# Designing a minibinder for a polymerase nucleotidyl transferase domain

The target is a polymerase nucleotidyl transferase domain-containing protein from Euryarchaeota.

Target sequence: MDEKTVGKVEELLESIAEEEGLELEEVIVFGSRAREDYGEESDIDILIVSEDFVDVSKPKRSRELYLKWDYENLPEPEFICLTPKEFSEKRSRKPHIVRTAAKEGTAIV

Starting binder: NEEEKKLKRAKKKAFRIFLRYFRWLAEKAADADDDDEEKVEEIIKKLQKLVSLFEEIMNASNAEDAEELIDGFLYKADKLLDQ

Predicted starting complex, target first:
Amino acid sequence: MDEKTVGKVEELLESIAEEEGLELEEVIVFGSRAREDYGEESDIDILIVSEDFVDVSKPKRSRELYLKWDYENLPEPEFICLTPKEFSEKRSRKPHIVRTAAKEGTAIV
Amino acid sequence: NEEEKKLKRAKKKAFRIFLRYFRWLAEKAADADDDDEEKVEEIIKKLQKLVSLFEEIMNASNAEDAEELIDGFLYKADKLLDQ
């Protein structure tokens, strides 16, 4: 993924996090865009870790991220939102998308 | 053209949110005990309602209507998840 796109994603996520009072502890781009084997219309896969997701059901964790995403200037996103505890537990499992993201993804926060 | 872009963006975000809610409910149904037909039927009714709410958004013909339907969807879908 080129540095201009990384910069736009970082700026957007920081802006959303500030508005929502969300502390971004880890932000990892993974999947085809981390490997640079993506097509023009490939989604951008993003893992987000925050203690603020504790006691929030999984679909509600990503709701504001999808609502405020810049669909005009960025690829469509696919979010995985975890607490630090969930991230620690899942990154050690075989076979798991979170483990792959932790090993092969590109951190931007 | 600007109106079409706004409508497309509204539908894209609605679809992404719908998929997260749908997947979560579907996983609850898959985790249910095979003997608990009442629980499975309850979840299926929630999935049917979620799809109906999403279809209203996808049938919107302008961005303003779509955004209002998205607000209604979020309110009702959150209640379905909390039941």

All structures and binding outcomes here are computed, not measured.

## Design 1: Arg16 to His

Q: Would one expect this binder replacement to weaken binding?

A: No, better binding is predicted. On binder helix 1, Arg16 forms salt bridges with target Asp43 and Glu76. Histidine gives these up but hydrogen-bonds to Glu76 and rests against target Tyr66 and Tyr71, suggesting that a compact ring fits well. This becomes the baseline, on which the next design builds.

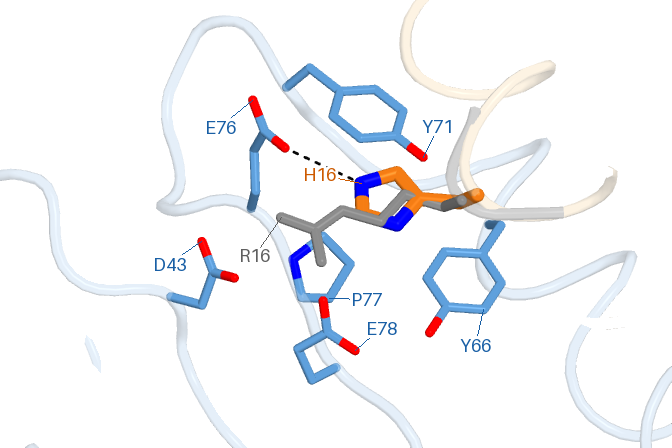
Arg16 (gray) to His (orange) is shown with target Asp43, Tyr66, Tyr71 and Glu76 (blue). Here and below, any dashes link polar atoms that lie close in one sampled model; some don't hold up in repeat predictions, and the text doesn't count them.

## Design 2: Lys13 to Ile, Leu81 to Phe

Q: Does this pair leave affinity intact?

A: No, predicted affinity drops sharply, and the baseline stands. Ile13 still meets target Leu67 and Tyr71, but Phe81, on helix 3, loses leucine's contacts with target Pro59 and Lys60. Salt bridges to target Glu72 and Glu78 also disappear. Either replacement could be responsible.

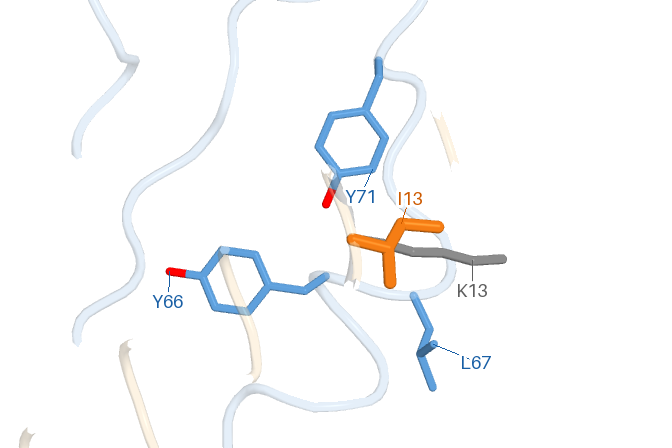
Lys13 to Ile appears beside target Leu67 and Tyr71.

## Design 3: His16 to Trp

Q: Does tryptophan here damage the interface?

A: Yes, modelled binding suffers greatly, so His16 stays. Tryptophan keeps the hydrogen bond to target Glu76 but leaves Tyr71 and lies against the target's Asp43 and Glu78. Its large, mostly nonpolar ring may suit that acidic patch poorly.

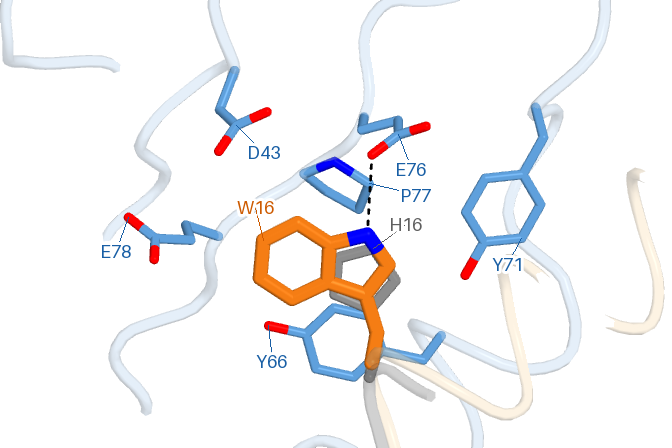
His16 to Trp appears with target Asp43, Tyr66, Glu76 and Glu78.

## Design 4: Phe15 to Arg, Ile17 to Leu, Trp24 to Phe, Leu74 to Val

Q: Does binding rise after these replacements?

A: Yes, predicted binding rises, and all four enter the baseline. Arg15 forms a salt bridge with target Glu76, where phenylalanine had no stable partner. Leu17 and Val74 preserve the packing around target Leu67, while Phe24 keeps target Pro59 and trades Lys58 for Ser57. The added charge pair plausibly helps, but is not tested alone.

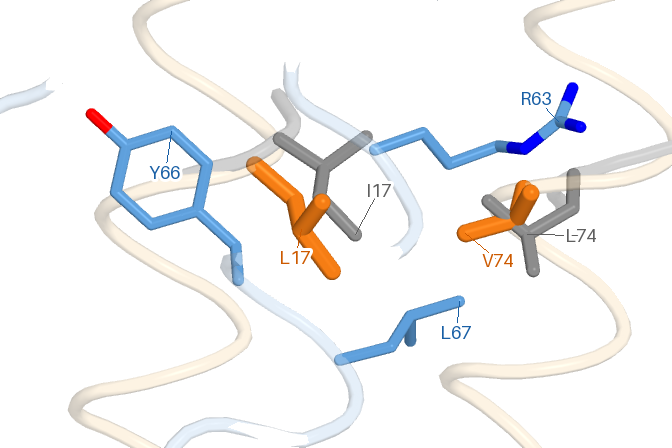
Ile17 to Leu and Leu74 to Val appear with target Arg63, Tyr66 and Leu67.

## Design 5: Ile70 to Trp, Leu81 to Tyr

Q: Is binding up, down or flat?

A: Far down, by prediction, and neither replacement is kept. Ile70 only grazes target Leu67, while Leu81 rests on target Pro59 and Lys60. Larger rings may crowd helix 3, but the variant cannot be placed reliably, so its contacts are unknown.

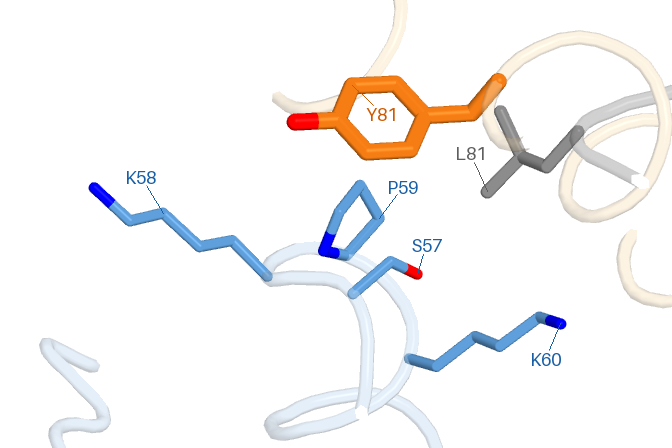
Leu81 to Tyr is drawn with target Pro59 and Lys60.

## Design 6: Val74 to Asp, Leu81 to Trp

Q: Is this variant a weaker or stronger partner?

A: Much weaker, the prediction suggests, so the baseline holds. No dependable bound arrangement emerges. Aspartate puts charge where valine meets target Arg63 and nonpolar Leu67, and tryptophan adds bulk near target Pro59. Either might disrupt packing.

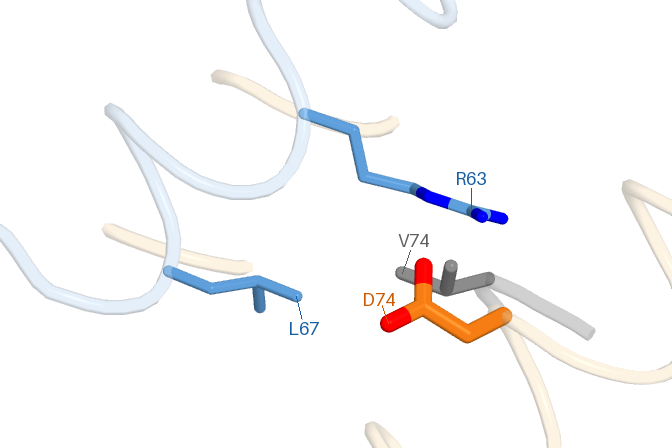
Val74 to Asp is drawn with target Arg63 and Leu67.

## Design 7: Phe24 to Glu, Ile70 to Arg

Q: Would one anticipate weaker binding than the baseline's?

A: Yes, far weaker binding is expected, and both are dropped. Glu24 keeps target Pro59 but loses Ser57, while Arg70 leans on target Leu67, which binder Val74 no longer reaches. Both set charges against nonpolar side chains, a possible cost.

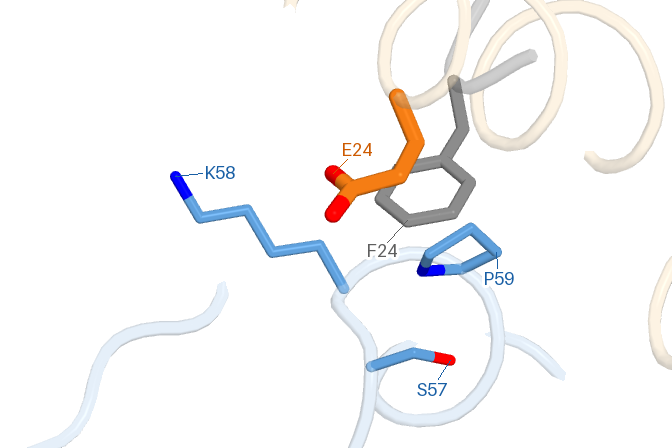
Phe24 to Glu appears beside target Ser57, Lys58 and Pro59.

## Design 8: Lys76 to Leu

Q: Does affinity survive this replacement?

A: Yes, computed affinity is about the same. Neither side chain at this helix 3 position steadily touches the target, though binder Val74 slips off target Leu67. The baseline keeps lysine.

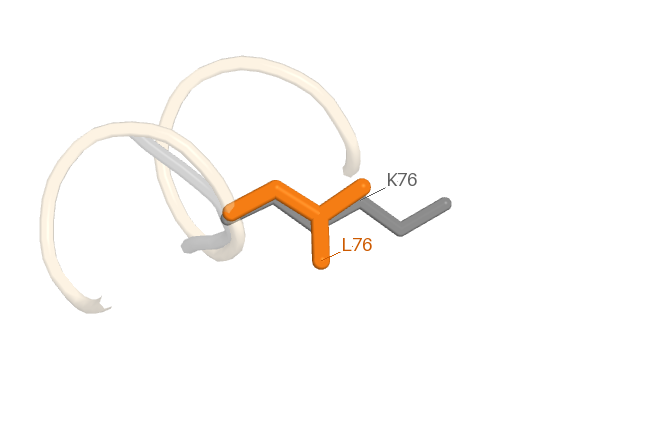
Lys76 to Leu is shown with no target residue nearby.

## Design 9: Leu17 to Arg, Arg20 to Leu, Tyr21 to Pro, Asp78 to Asn

Q: Do these replacements harm the interface?

A: Yes, predicted binding suffers badly, and none is kept. The variant's placement is uncertain. It removes the charges that pair with target Glu78 and Arg63, adds charge beside target Tyr66 and Leu67, and puts proline inside helix 1, any of which could hurt.

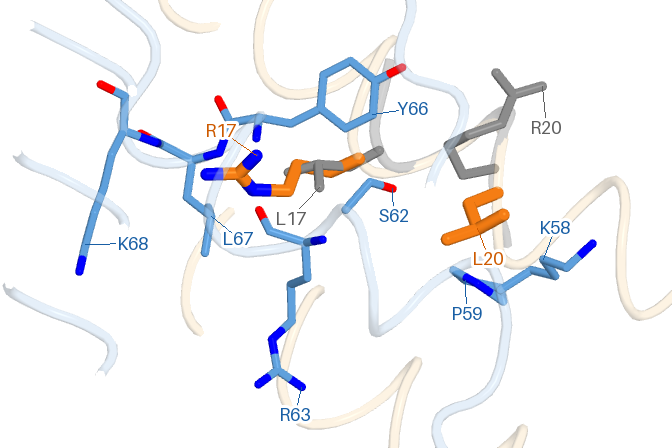
Arg20 to Leu and Leu17 to Arg are overlaid on the baseline's pose near target Pro59, Tyr66 and Leu67.

## Design 10: Arg9 to Gln, Lys12 to His, Lys13 to Arg, Arg20 to Lys

Q: Does this set raise binding?

A: No, modelled binding falls steeply, leaving the baseline unchanged. His12 and Lys20 exchange salt bridges with target Glu76 and Glu78 for hydrogen bonds. Gln9 loses target Glu72, and Arg13 loses target Leu67. Poorer charge pairing may contribute.

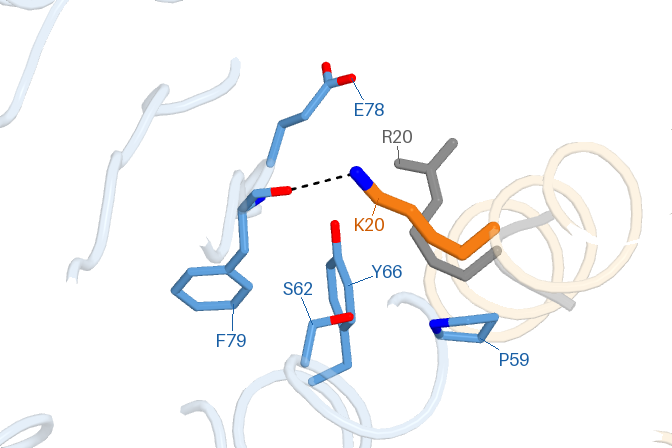
Arg20 to Lys appears with target Pro59, Tyr66, Glu78 and Phe79.

## Design 11: Arg9 to Ile, Lys12 to Glu, Lys13 to Met, Leu81 to Phe

Q: Up, down or flat: where does binding go?

A: Sharply down in the prediction, so all are discarded. Ile9 and Met13 retain their neighbours, but Glu12 turns the salt bridge with target Glu76 into a probable repulsion. Phe81 again lacks leucine's hold on target Pro59 and Lys60.

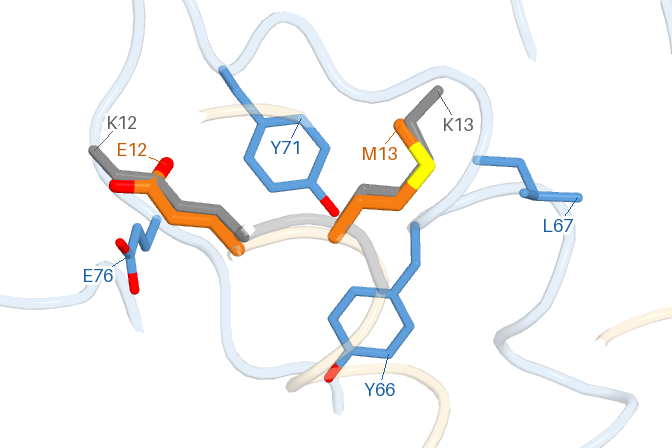
Lys13 to Met and Lys12 to Glu appear with target Leu67, Tyr71 and Glu76.

## Design 12: Glu38 to Arg

Q: Does this charge reversal make a weaker or stronger partner?

A: Apparently neither, as predicted binding is similar. This helix 2 position has no lasting target contact with either charge. Glu38 stays.

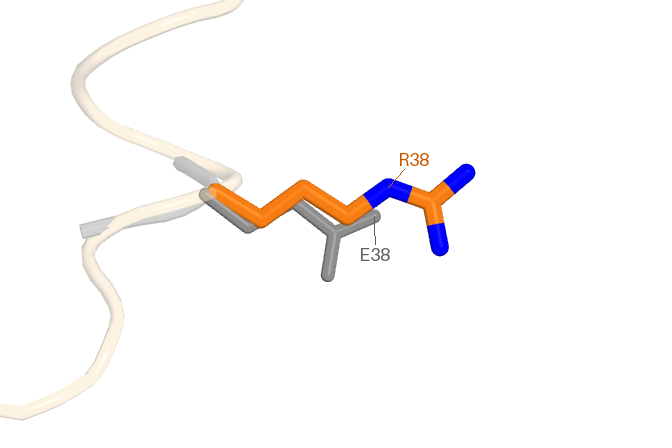
Glu38 to Arg is shown without neighbouring target residues.

## Design 13: Leu17 to Ile, Leu53 to Ala, Gly72 to Ala, Tyr75 to Lys

Q: Should this variant bind less well than the baseline?

A: No, comparable binding is expected. Isoleucine covers target Tyr66 and Leu67 as leucine does, and the other three positions lie outside the interface. Helix 3 loses some packing on target Leu67 and Lys60. The baseline is retained.

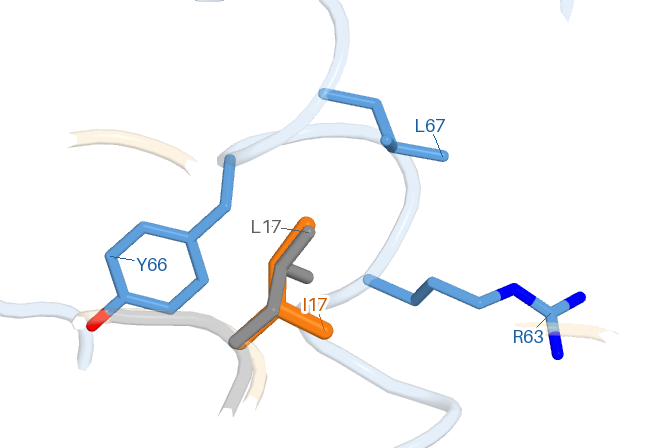
Leu17 to Ile is drawn with target Arg63, Tyr66 and Leu67.

## Design 14: Leu17 to Met

Q: Does methionine leave affinity intact?

A: No, computed affinity drops greatly, so Leu17 stays. Both residues touch target Tyr66 and Leu67, so the contacts do not explain the loss. A branched, less flexible side chain may fit better.

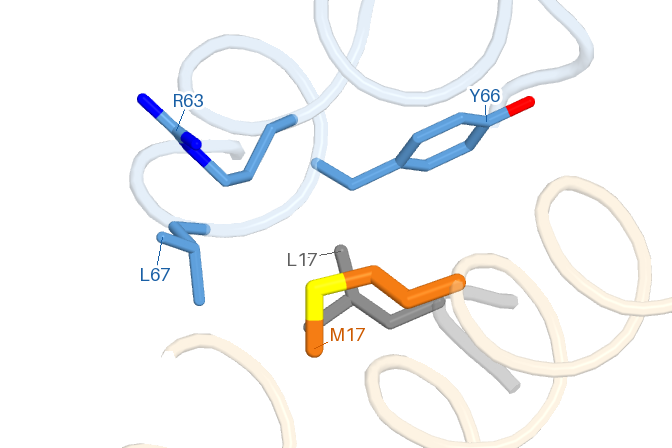
Leu17 to Met is drawn with target Arg63, Tyr66 and Leu67.

## Design 15: Lys12 to Tyr, Arg20 to His

Q: Does this pair damage the interface?

A: Yes, binding is predicted to suffer heavily, and neither is kept. Tyr12 hydrogen-bonds to target Asp43 and His20 to target Tyr66. These bonds may not repay the salt bridges those positions lose with target Glu76 and Glu78.

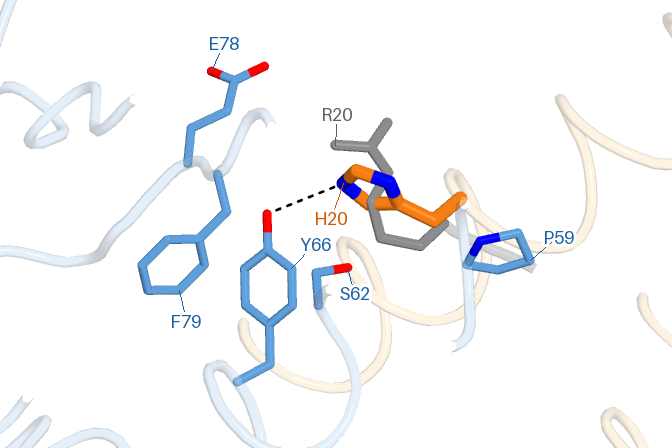
Arg20 to His appears with target Pro59, Tyr66 and Glu78.

## Design 16: Arg20 to Ser, Leu81 to Val

Q: Does binding rise with this pair?

A: Yes, modelled binding rises, giving a new baseline. Ser20 gives up arginine's contacts and hydrogen-bonds to target Ser62, while binder Arg23 takes over the salt bridge to target Glu78. Val81 only brushes target Ser57, Pro59 and Lys60. Smaller side chains may let the helices settle better, though neither replacement is isolated.

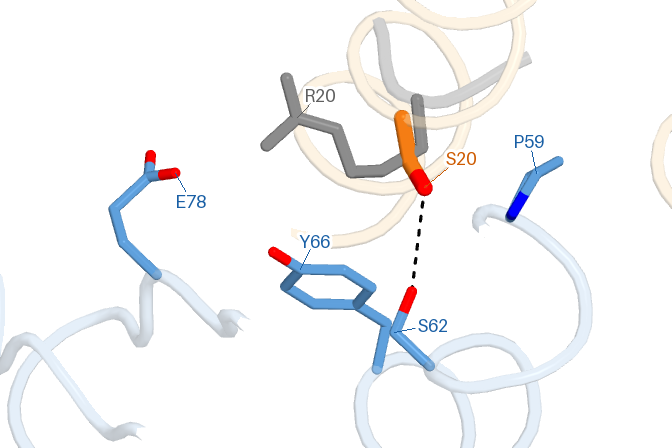
Arg20 to Ser appears with target Pro59, Ser62 and Glu78.

## Design 17: Leu17 to Met, Ser20 to Asp, Tyr21 to Phe, Arg23 to Lys

Q: Does binding go up, go down or stay flat?

A: It is predicted to go far down, and the baseline holds. Asp20 still bonds to target Ser62 and Phe21 still meets target Pro59, but Lys23 loses the bridge to target Glu78. Met17, unfavorable alone earlier, may also contribute.

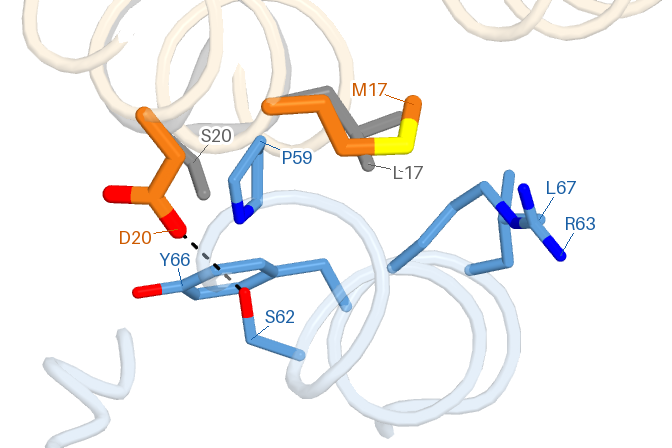
Leu17 to Met and Ser20 to Asp appear with target Ser62, Tyr66 and Leu67.

## Design 18: Arg9 to His, Arg23 to His, Val74 to Phe, Val81 to Met

Q: Is this a weaker or stronger partner for the target?

A: Much weaker, by prediction, so none is adopted. His9 keeps arginine's packing and Phe74 gains target Leu67, but His23 and Met81 find no stable partner. Losing the bridge to target Glu78 and the hydrogen bond to target Ser62 may outweigh the added packing.

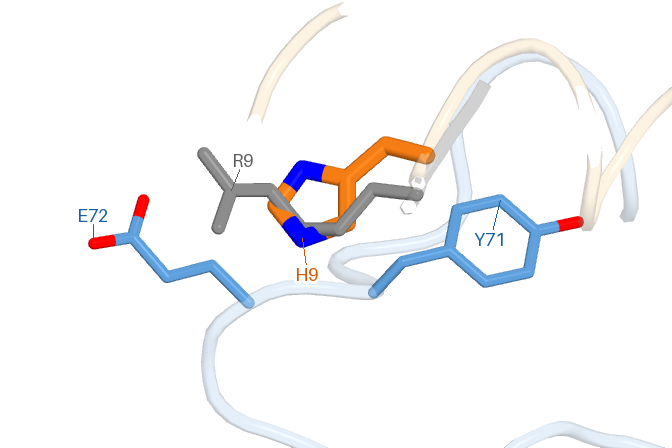
Arg9 to His appears beside target Tyr71 and Glu72.

## The resulting binder

Design 16 is the best overall, with far better predicted binding than the start. It combines the replacements from designs 1, 4 and 16.

Final sequence: NEEEKKLKRAKKKARHLFLSYFRFLAEKAADADDDDEEKVEEIIKKLQKLVSLFEEIMNASNAEDAEELIDGFVYKADKLVDQ

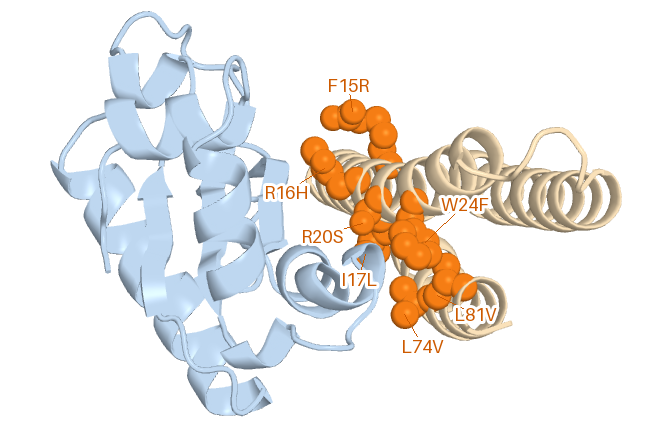
The final complex shows the target in pale blue, the binder in pale orange and the replaced side chains as orange spheres.

## What this target wants

Along binder helix 1, the predictions favor positive charges facing the target's acids: Lys12 and Arg15 for Glu76, and Arg23 for Glu78. They favor compact His16 near target Tyr66 and Glu76, and leucine or isoleucine at position 17 against target Tyr66 and Leu67. Binder Arg9 and Lys13 cover target Tyr71, aromatic Tyr21 and Phe24 cover target Pro59, and small, polar Ser20 reaches target Ser62.

On helix 3, they favor modest nonpolar residues at positions 74 and 81, with Asp78 and Asp82 pairing with target Arg63 and Lys60.

The clearest things to avoid are tryptophan at binder position 16 and methionine at 17, each unfavorable alone. Combined replacements argue less directly against aromatic rings at 81, acids at 12, 24 or 74, proline within helix 1, and leaving target Glu78 without a positive partner.